Mutating a nanobody against reductase selenoprotein B

The target is selenoprotein B of the glycine/betaine/sarcosine/D-proline reductase family, from Bacillota, or possibly one domain of it. The site spans strands, helices and loops, mixing hydrophobic and charged side chains.

Target sequence: MRVLLFFDQTQAGAGGKERPNVELAVEKGGIGSYHMFEKYIKQEGGLVLATMYCGNGYFFDHEEEVKRKVAGLATKLKADIVLCGPCFDYPDYSRMSAILAQYIEENTDTKAVAMFSKENEEVIKQYKYSVRIIKMPRKGGTGLNESLENMSKVLKAVVEDQPKSSYESFIY

Starting nanobody sequence: QVQLQESGGGLVQAGGSLRLSCAASGSLLDDDWTTWYRQAPGKQREWVATMIGDDIPMYASSVEGRFTLSRDNAKNTVYLQMNSLKPEDTAVYYCNLKRDGDSYWGQGTQVTVSS

Predicted starting complex, target first:
């Protein structure tokens, strides 16, 4: 399966929360936090084509541009799925991830999922009926590696159009 | 092994134009990604534009509409045409090529835009 990653500035390694205005950029393959879950993606037969990222503040100031460019690249690269996340306790990042995944699902043939932790309760409530949101433990909790492995299984199941019952325990 | 050489930098007045060249030591492949980055003193390196293969250009918002990528396969060269230059475009510009998990860098070319 052909995967496009979307990260905020923190997961891309492009800055911390103090740099919310990092411009939209693209890199070939996986970068930043991808190295934490690379093995799980590869175990499910995934190839990360590219990583796109921007600051969370940049996204909300340039939302239409980011949506259009991410969806456009996913289409041009023939990505099977876009992963928006993983995101810990960071409401701006979780909201960006949900908005972008929803846009891609609604405006392209490419699948899209978000992934963020339980602390993002308002975003979960708002988007869980329109976006597949993969579960993560709370910050400081246990089971992060299991959730990243489950994420990779969800990516494969979604790309293969498996019944929702096969992965519904891994999403909100 | 690919060697990259940037050229075309220099001093220009605001509103002016320059064309940067990134010449590769061998053929450019369909799966190559060629990227221009820039770095101003005291700042982090930033993404400027990427040519994905030979037909998909992408640009940073700060340069879109002013900068144009092109690729000449016969000359093994990627060009960055920079129009309507601003003082904030002042930086060392680096060409990067990514192929099969490998990354190759040029040494950079200085662009200085005076007000």
């Amino acid at each position: 399966m052909r995967v496009l990653l979307f990260f905020d500035q923190t997961q891309a390694g492009a800055g911390g929360k103090e740099r919310p205005n990092v411009e939209l950029a693209v890199e070939k393959g996986g970068i930043g936090s991808y190295h934490m879950f690379e093995k799980y993606i590869k175990q499910e037969g995934g190839l990360v084509l590219a990583t796109m990222y921007c600051g969370n503040g940049y996204f909300f100031d340039h939302e239409e541009e980011v949506k259009r460019k991410v969806a456009g690249l996913a289409t041009k690269l023939k990505a099977d799925i876009v992963l928006c996340g993983p995101c810990f306790d960071y409401p701006d990042y979780s909201r960006m991830s949900a908005i972008l995944a929803q846009y891609i699902e609604e405006n392209t043939d490419t699948k899209a999922v978000a992934m963020f932790s339980k602390e993002n309760e308002e975003v979960i409530k708002q988007y869980k009926y329109s976006v597949r949101i993969i579960k993560m433990p709370r910050k400081g909790g246990t089971g992060l590696n299991e959730s990243l492995e489950n994420m990779s299984k969800v990516l494969k199941a979604v790309v293969e159009d498996q019944p929702k019952s096969s992965y519904e325990s891994f999403i909100y | 092994q690919v060697q990259l050489q940037e050229s075309g930098g220099g001093l220009v007045q605001a509103g002016g134009s320059l064309r940067l060249s990134c010449a590769a030591s061998g053929s450019l492949l369909d799966d190559d990604w060629t990227t221009w980055y820039r770095q101003a003193p005291g700042k982090q390196r930033e993404w400027v534009a990427t040519m994905i293969g030979d037909d998909i250009p992408m640009y940073a918002s700060s340069v879109e509409g002013r900068f144009t990528l092109s690729r000449d396969n016969a000359k093994n060269t990627v060009y960055l045409q920079m129009n309507s230059l601003k003082p904030e475009d002042t930086a060392v510009y680096y060409c990067n090529l990514k192929r099969d998990g490998d990354s190759y860098w040029g040494q950079g070319t200085q662009v200085t835009v005076s007000s």

All structures and binding effects here are computed, not measured. Numbering runs sequentially along each chain rather than by an antibody scheme. Each variant mutates the working design, the best nanobody so far, and is compared with it.

Combining isoleucine 56 to aspartate, methionine 58 to phenylalanine, tyrosine 59 to threonine and lysine 98 to valine is predicted to destabilize the complex greatly. No reliable pose emerges. Ile56 had rested against target Lys76 and Lys98 had paired with target Glu27, so either loss could matter.

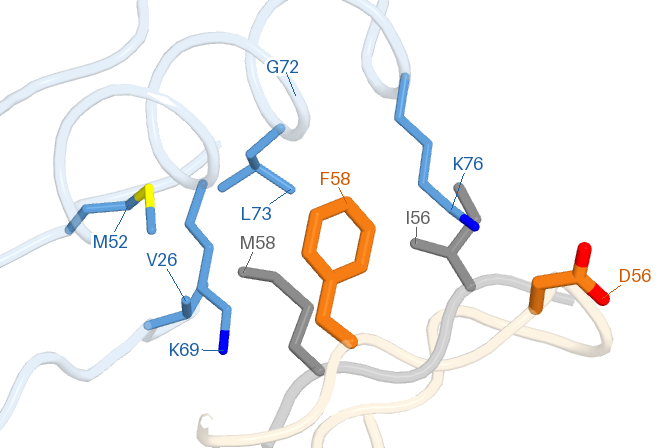
Methionine 58 to phenylalanine and isoleucine 56 to aspartate, old side chains gray and new orange, with target Val26, Leu73 and Lys76 in blue. The close-ups each come from a single predicted structure, whose polar contacts are dashed; the text counts only contacts that most of the models share.

Aspartate 100 to tryptophan, in CDR3, leaves predicted stability about the same. The aspartate only grazes target Lys28, and the large ring finds no lasting partner.

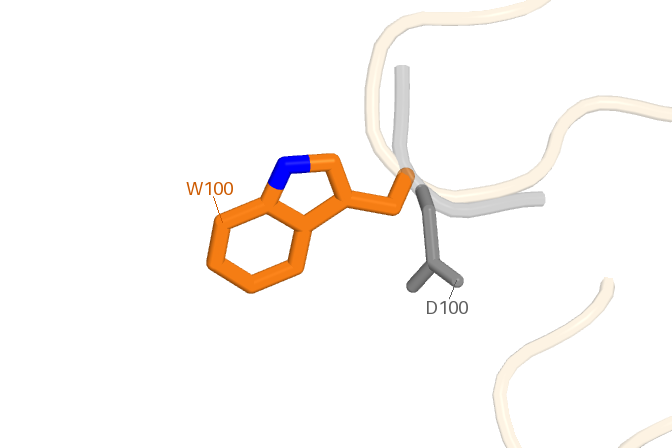
Aspartate 100 to tryptophan, with no target residue near enough to draw.

Together, aspartate 30 to serine, aspartate 54 to valine, arginine 99 to glutamine and serine 103 to glutamine make little predicted difference. Arg99 brushes target Lys28; otherwise, neither old nor new residues engage the target steadily.

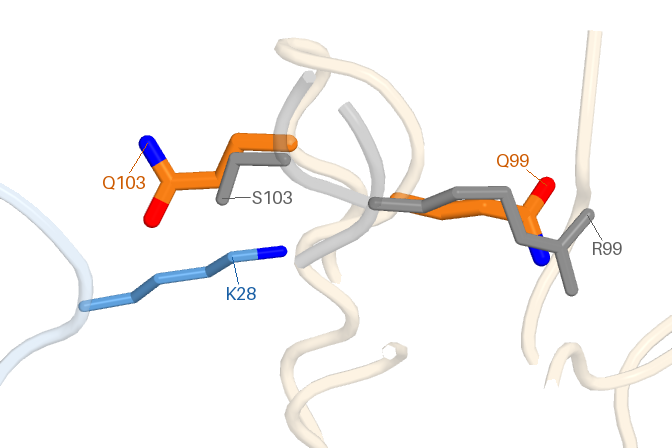
Arginine 99 to glutamine and serine 103 to glutamine, with target Lys28.

Aspartate 54 to proline, in CDR2, is predicted to be roughly neutral. Neither residue holds a target contact, and the starting sequence remains the working design.

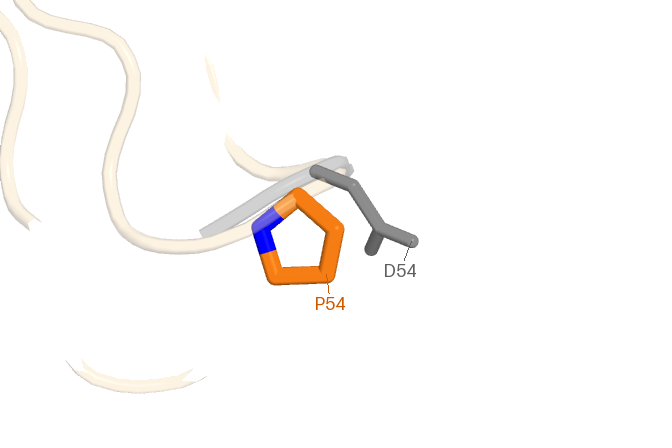
Aspartate 54 to proline, with no target residue in range.

Lysine 98 to glutamate, in CDR3, is predicted to destabilize the complex. Glutamate still lies against target Lys28, but the salt bridge to target Glu27 disappears, as does binder Tyr37's hydrogen bond to that residue. The acidic Glu27 probably favors a positive neighbor.

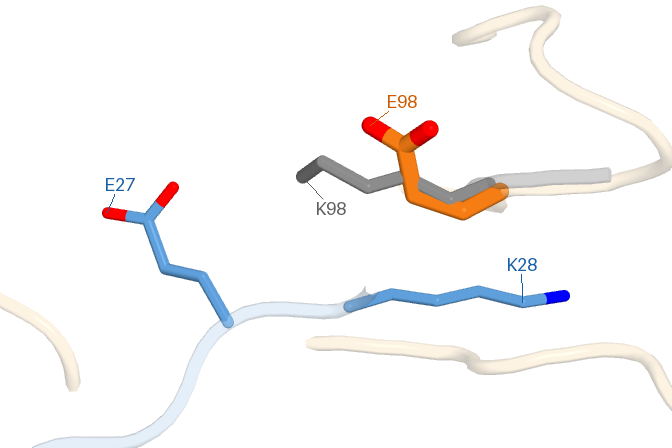
Lysine 98 to glutamate, beside target Glu27 and Lys28.

With threonine 50 to arginine, in CDR2, the prediction is strong destabilization. Threonine hardly reaches target Val26, whereas arginine hydrogen-bonds to its backbone. However, the nanobody shifts, losing hydrogen bonds to target Glu27 and Arg19, which suggests that a long, charged side chain fits poorly here.

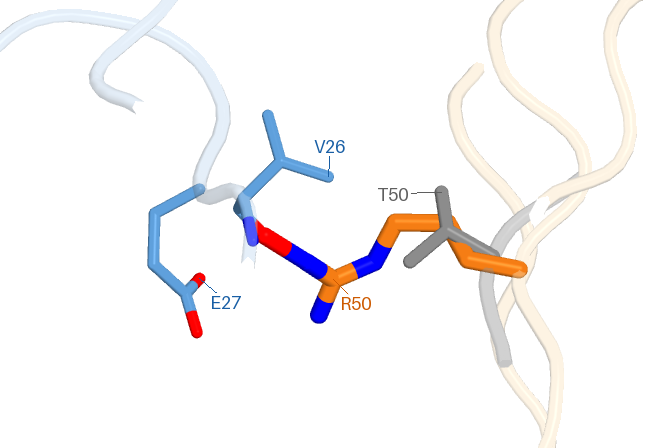
Threonine 50 to arginine, beside target Val26 and Glu27.

Isoleucine 52 to methionine, also in CDR2, is predicted to stabilize the complex. Isoleucine meets only target Leu77, while methionine also reaches target Leu73, which binder Met58 gives up for other partners. The longer, flexible chain seems suited to spanning these two helical leucines. This becomes the working design.

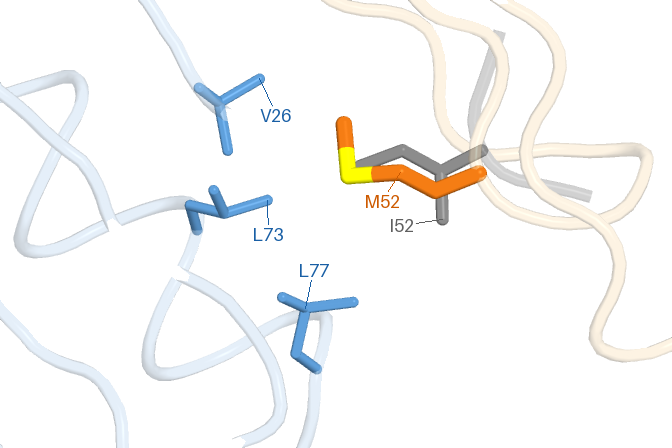
Isoleucine 52 to methionine, with target Val26, Leu73 and Leu77.

A variant carrying threonine 34 to valine, threonine 50 to isoleucine, methionine 58 to phenylalanine and aspartate 100 to alanine is predicted to stabilize the complex. Phe58 keeps methionine's contacts with target Leu24 and Val26, loses target Met52, and adds target Ala25, Lys69 and Leu73. Contacts at the other three positions hardly change. A broad ring plausibly covers this largely nonpolar patch better, though its contribution is not isolated. All four mutations are carried forward.

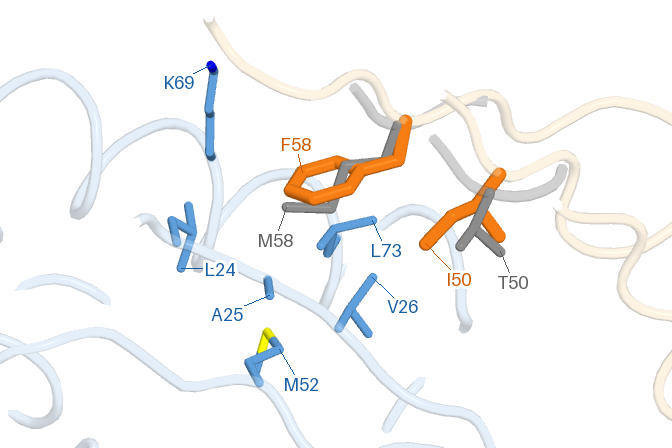
Methionine 58 to phenylalanine and threonine 50 to isoleucine, with target Leu24, Val26, Lys69 and Leu73.

Changing phenylalanine 58 to tyrosine is expected to destabilize the complex. Tyrosine gains a hydrogen bond to the backbone of target Lys69 but abandons target Leu24, Ala25 and Leu73. Accommodating the hydroxyl apparently costs more in packing than the bond returns.

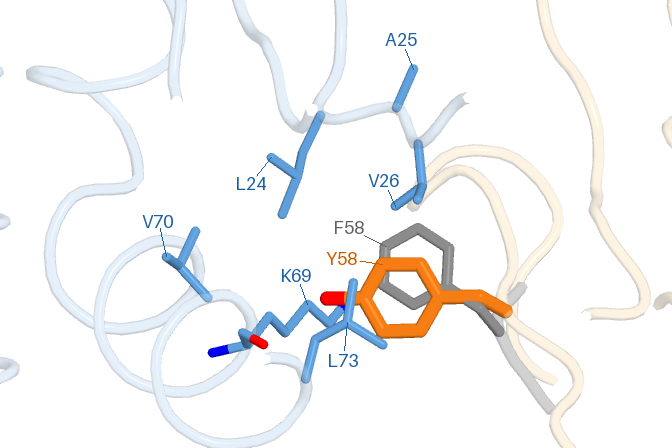
Phenylalanine 58 to tyrosine, among target Leu24, Val26, Lys69 and Leu73.

For isoleucine 56 to glycine, in CDR2, a large destabilization is predicted. Isoleucine lies against target Lys76 and Leu77, and without it no dependable pose is found. Glycine removes that nonpolar surface and may also loosen the loop.

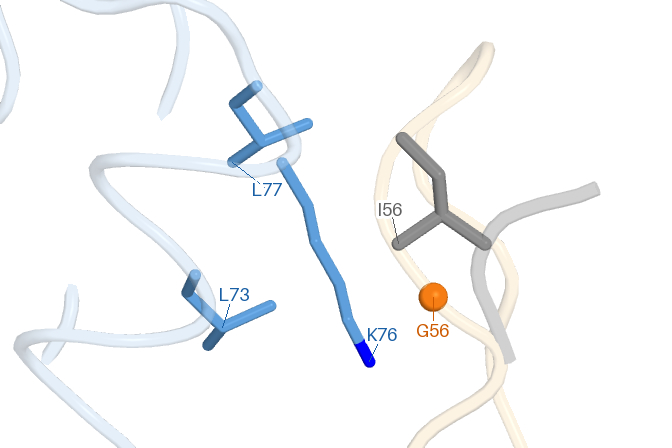
Isoleucine 56 to glycine, laid onto the earlier design's pose, with target Leu73, Lys76 and Leu77.

Isoleucine 50 to threonine, methionine 52 to isoleucine, aspartate 54 to alanine and phenylalanine 58 to methionine are jointly predicted to destabilize the complex. Three of these restore starting residues. Position 52 retains only target Leu73, and position 58 loses target Leu24, Ala25 and Lys69. Hydrogen bonds to target Glu27 and Arg19 form elsewhere but seemingly cannot offset the thinner packing.

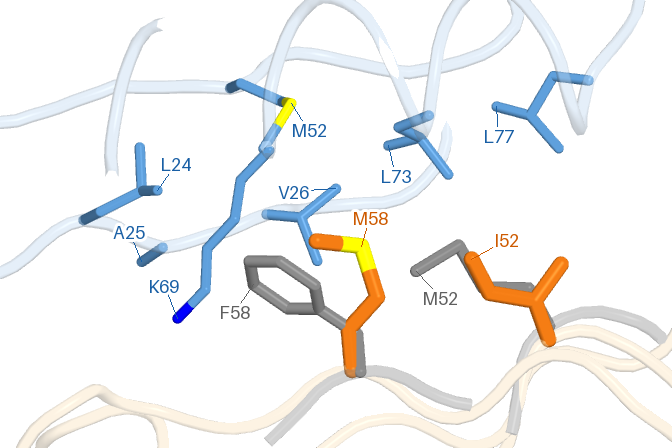
Phenylalanine 58 to methionine and methionine 52 to isoleucine, with target Leu24, Val26, Leu73 and Leu77.

Mutating isoleucine 50 to threonine, methionine 52 to serine, isoleucine 56 to tryptophan and arginine 99 to glycine is predicted to destabilize the complex severely. Small, polar Ser52 only skims target Leu77, where methionine covered target Val26, Leu73 and Leu77. Trp56 keeps target Lys76 but loses Leu77. These losses likely outweigh Gly99's new backbone hydrogen bond to target Lys28.

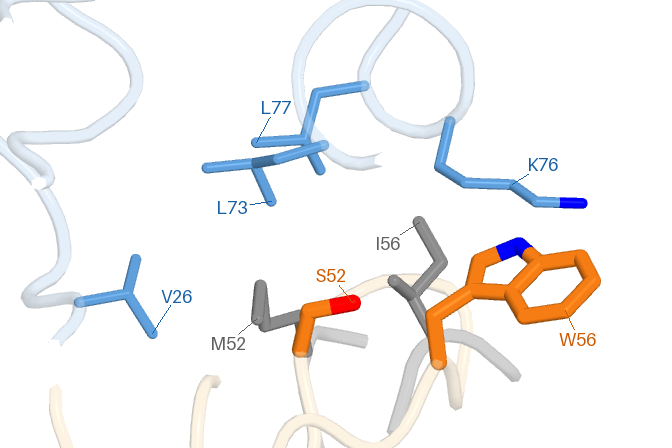
Isoleucine 56 to tryptophan and methionine 52 to serine, with target Val26, Leu73, Lys76 and Leu77.

Aspartate 31 to glycine, isoleucine 50 to threonine, isoleucine 56 to phenylalanine and phenylalanine 58 to isoleucine together destabilize the modelled complex sharply. Gly31 preserves the backbone hydrogen bond to target Lys28, and Phe56 trades target Leu77 for Leu73. Ile58 keeps none of the ring's contacts, suggesting that this position needs reach as well as hydrophobicity, though the other mutations may contribute.

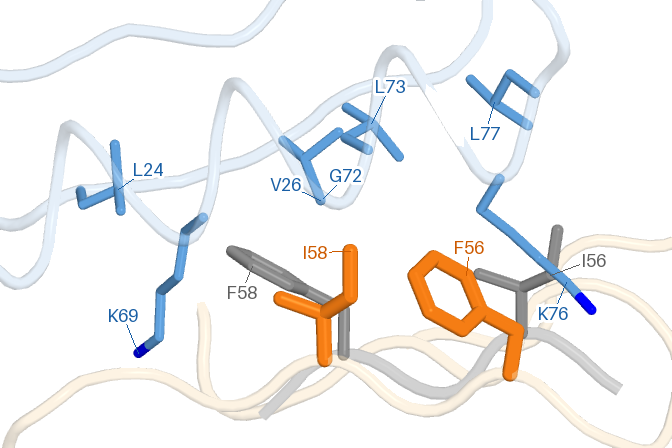
Phenylalanine 58 to isoleucine and isoleucine 56 to phenylalanine, with target Leu24, Val26, Leu73 and Lys76.

With aspartate 31 to glutamate, aspartate 32 to isoleucine, isoleucine 50 to leucine and methionine 52 to isoleucine, the complex is predicted to be much less stable. The replaced residues lay near target Lys28, Val26 and the helical leucines, but without a trustworthy new pose, contacts cannot identify the cause.

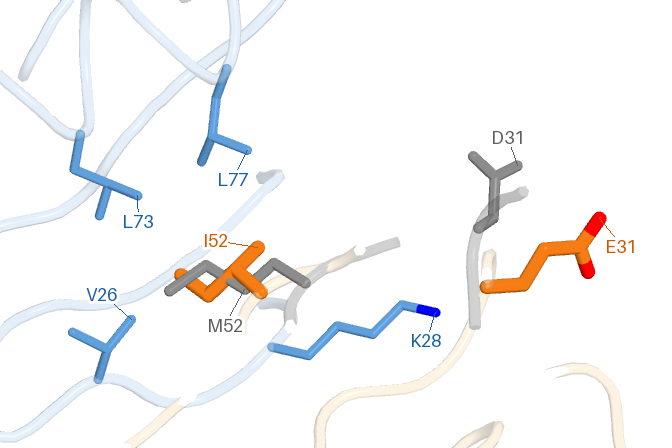
Methionine 52 to isoleucine and aspartate 31 to glutamate, with target Val26, Lys28, Leu73 and Leu77.

Aspartate 54 to proline, applied to the current working design, is predicted to stabilize the complex and is kept. Neither residue contacts the target steadily, but binder Asp31 gains a salt bridge to target Lys28, binder Tyr37 regains target Glu27, and binder Trp33 shifts its packing toward target Leu77. Proline may shape CDR2 in a way that helps only alongside the intervening mutations, since it was neutral earlier.

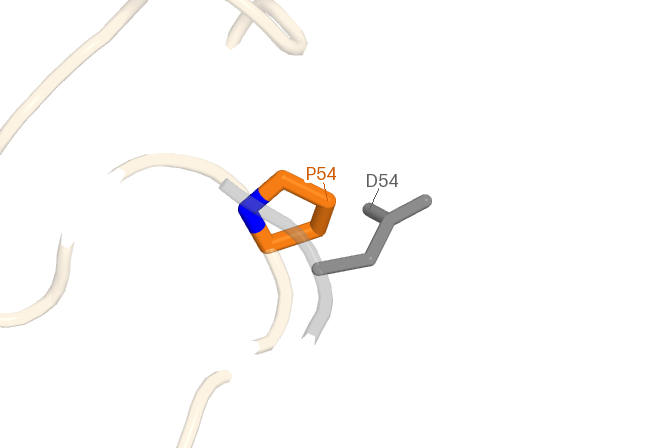
Aspartate 54 to proline, with no target residue close enough to show.

This variant is the best overall, with a confidently modelled interface and a complex predicted to be far more stable than the starting one. It carries Val34, Ile50, Met52, Pro54, Phe58 and Ala100.

Final sequence: QVQLQESGGGLVQAGGSLRLSCAASGSLLDDDWVTWYRQAPGKQREWVAIMMGPDIPFYASSVEGRFTLSRDNAKNTVYLQMNSLKPEDTAVYYCNLKRAGDSYWGQGTQVTVSS

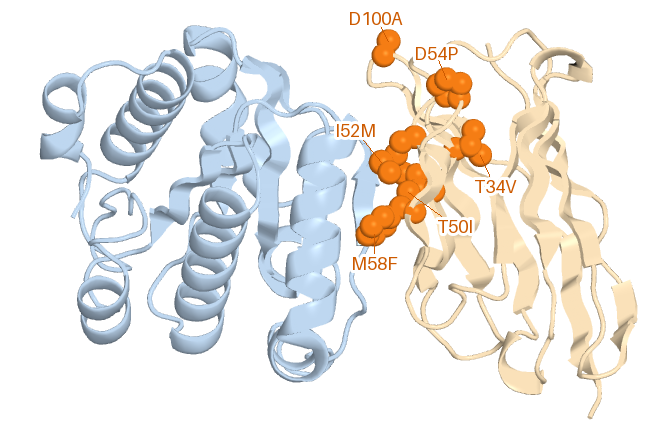
The final complex, target pale blue and nanobody pale orange, with side chains that differ from the start as orange spheres.

The predictions favor a binder that covers the target's hydrophobic patch with CDR2: flexible Met52 across target Leu73 and Leu77, nonpolar Ile56 against target Lys76, and aromatic Phe58 over target Leu24, Val26 and Lys69. Binder Trp33, Trp47 and Ile50 extend this packing, and Pro54 appears to help indirectly in this setting. Around the patch they favor complementary charges, with binder Lys98 facing target Glu27 and binder Asp31 facing target Lys28.

They disfavor arginine at binder position 50, glycine at 56, tyrosine at 58 and glutamate at 98, and more generally a new hydrogen bond gained at the expense of hydrophobic packing.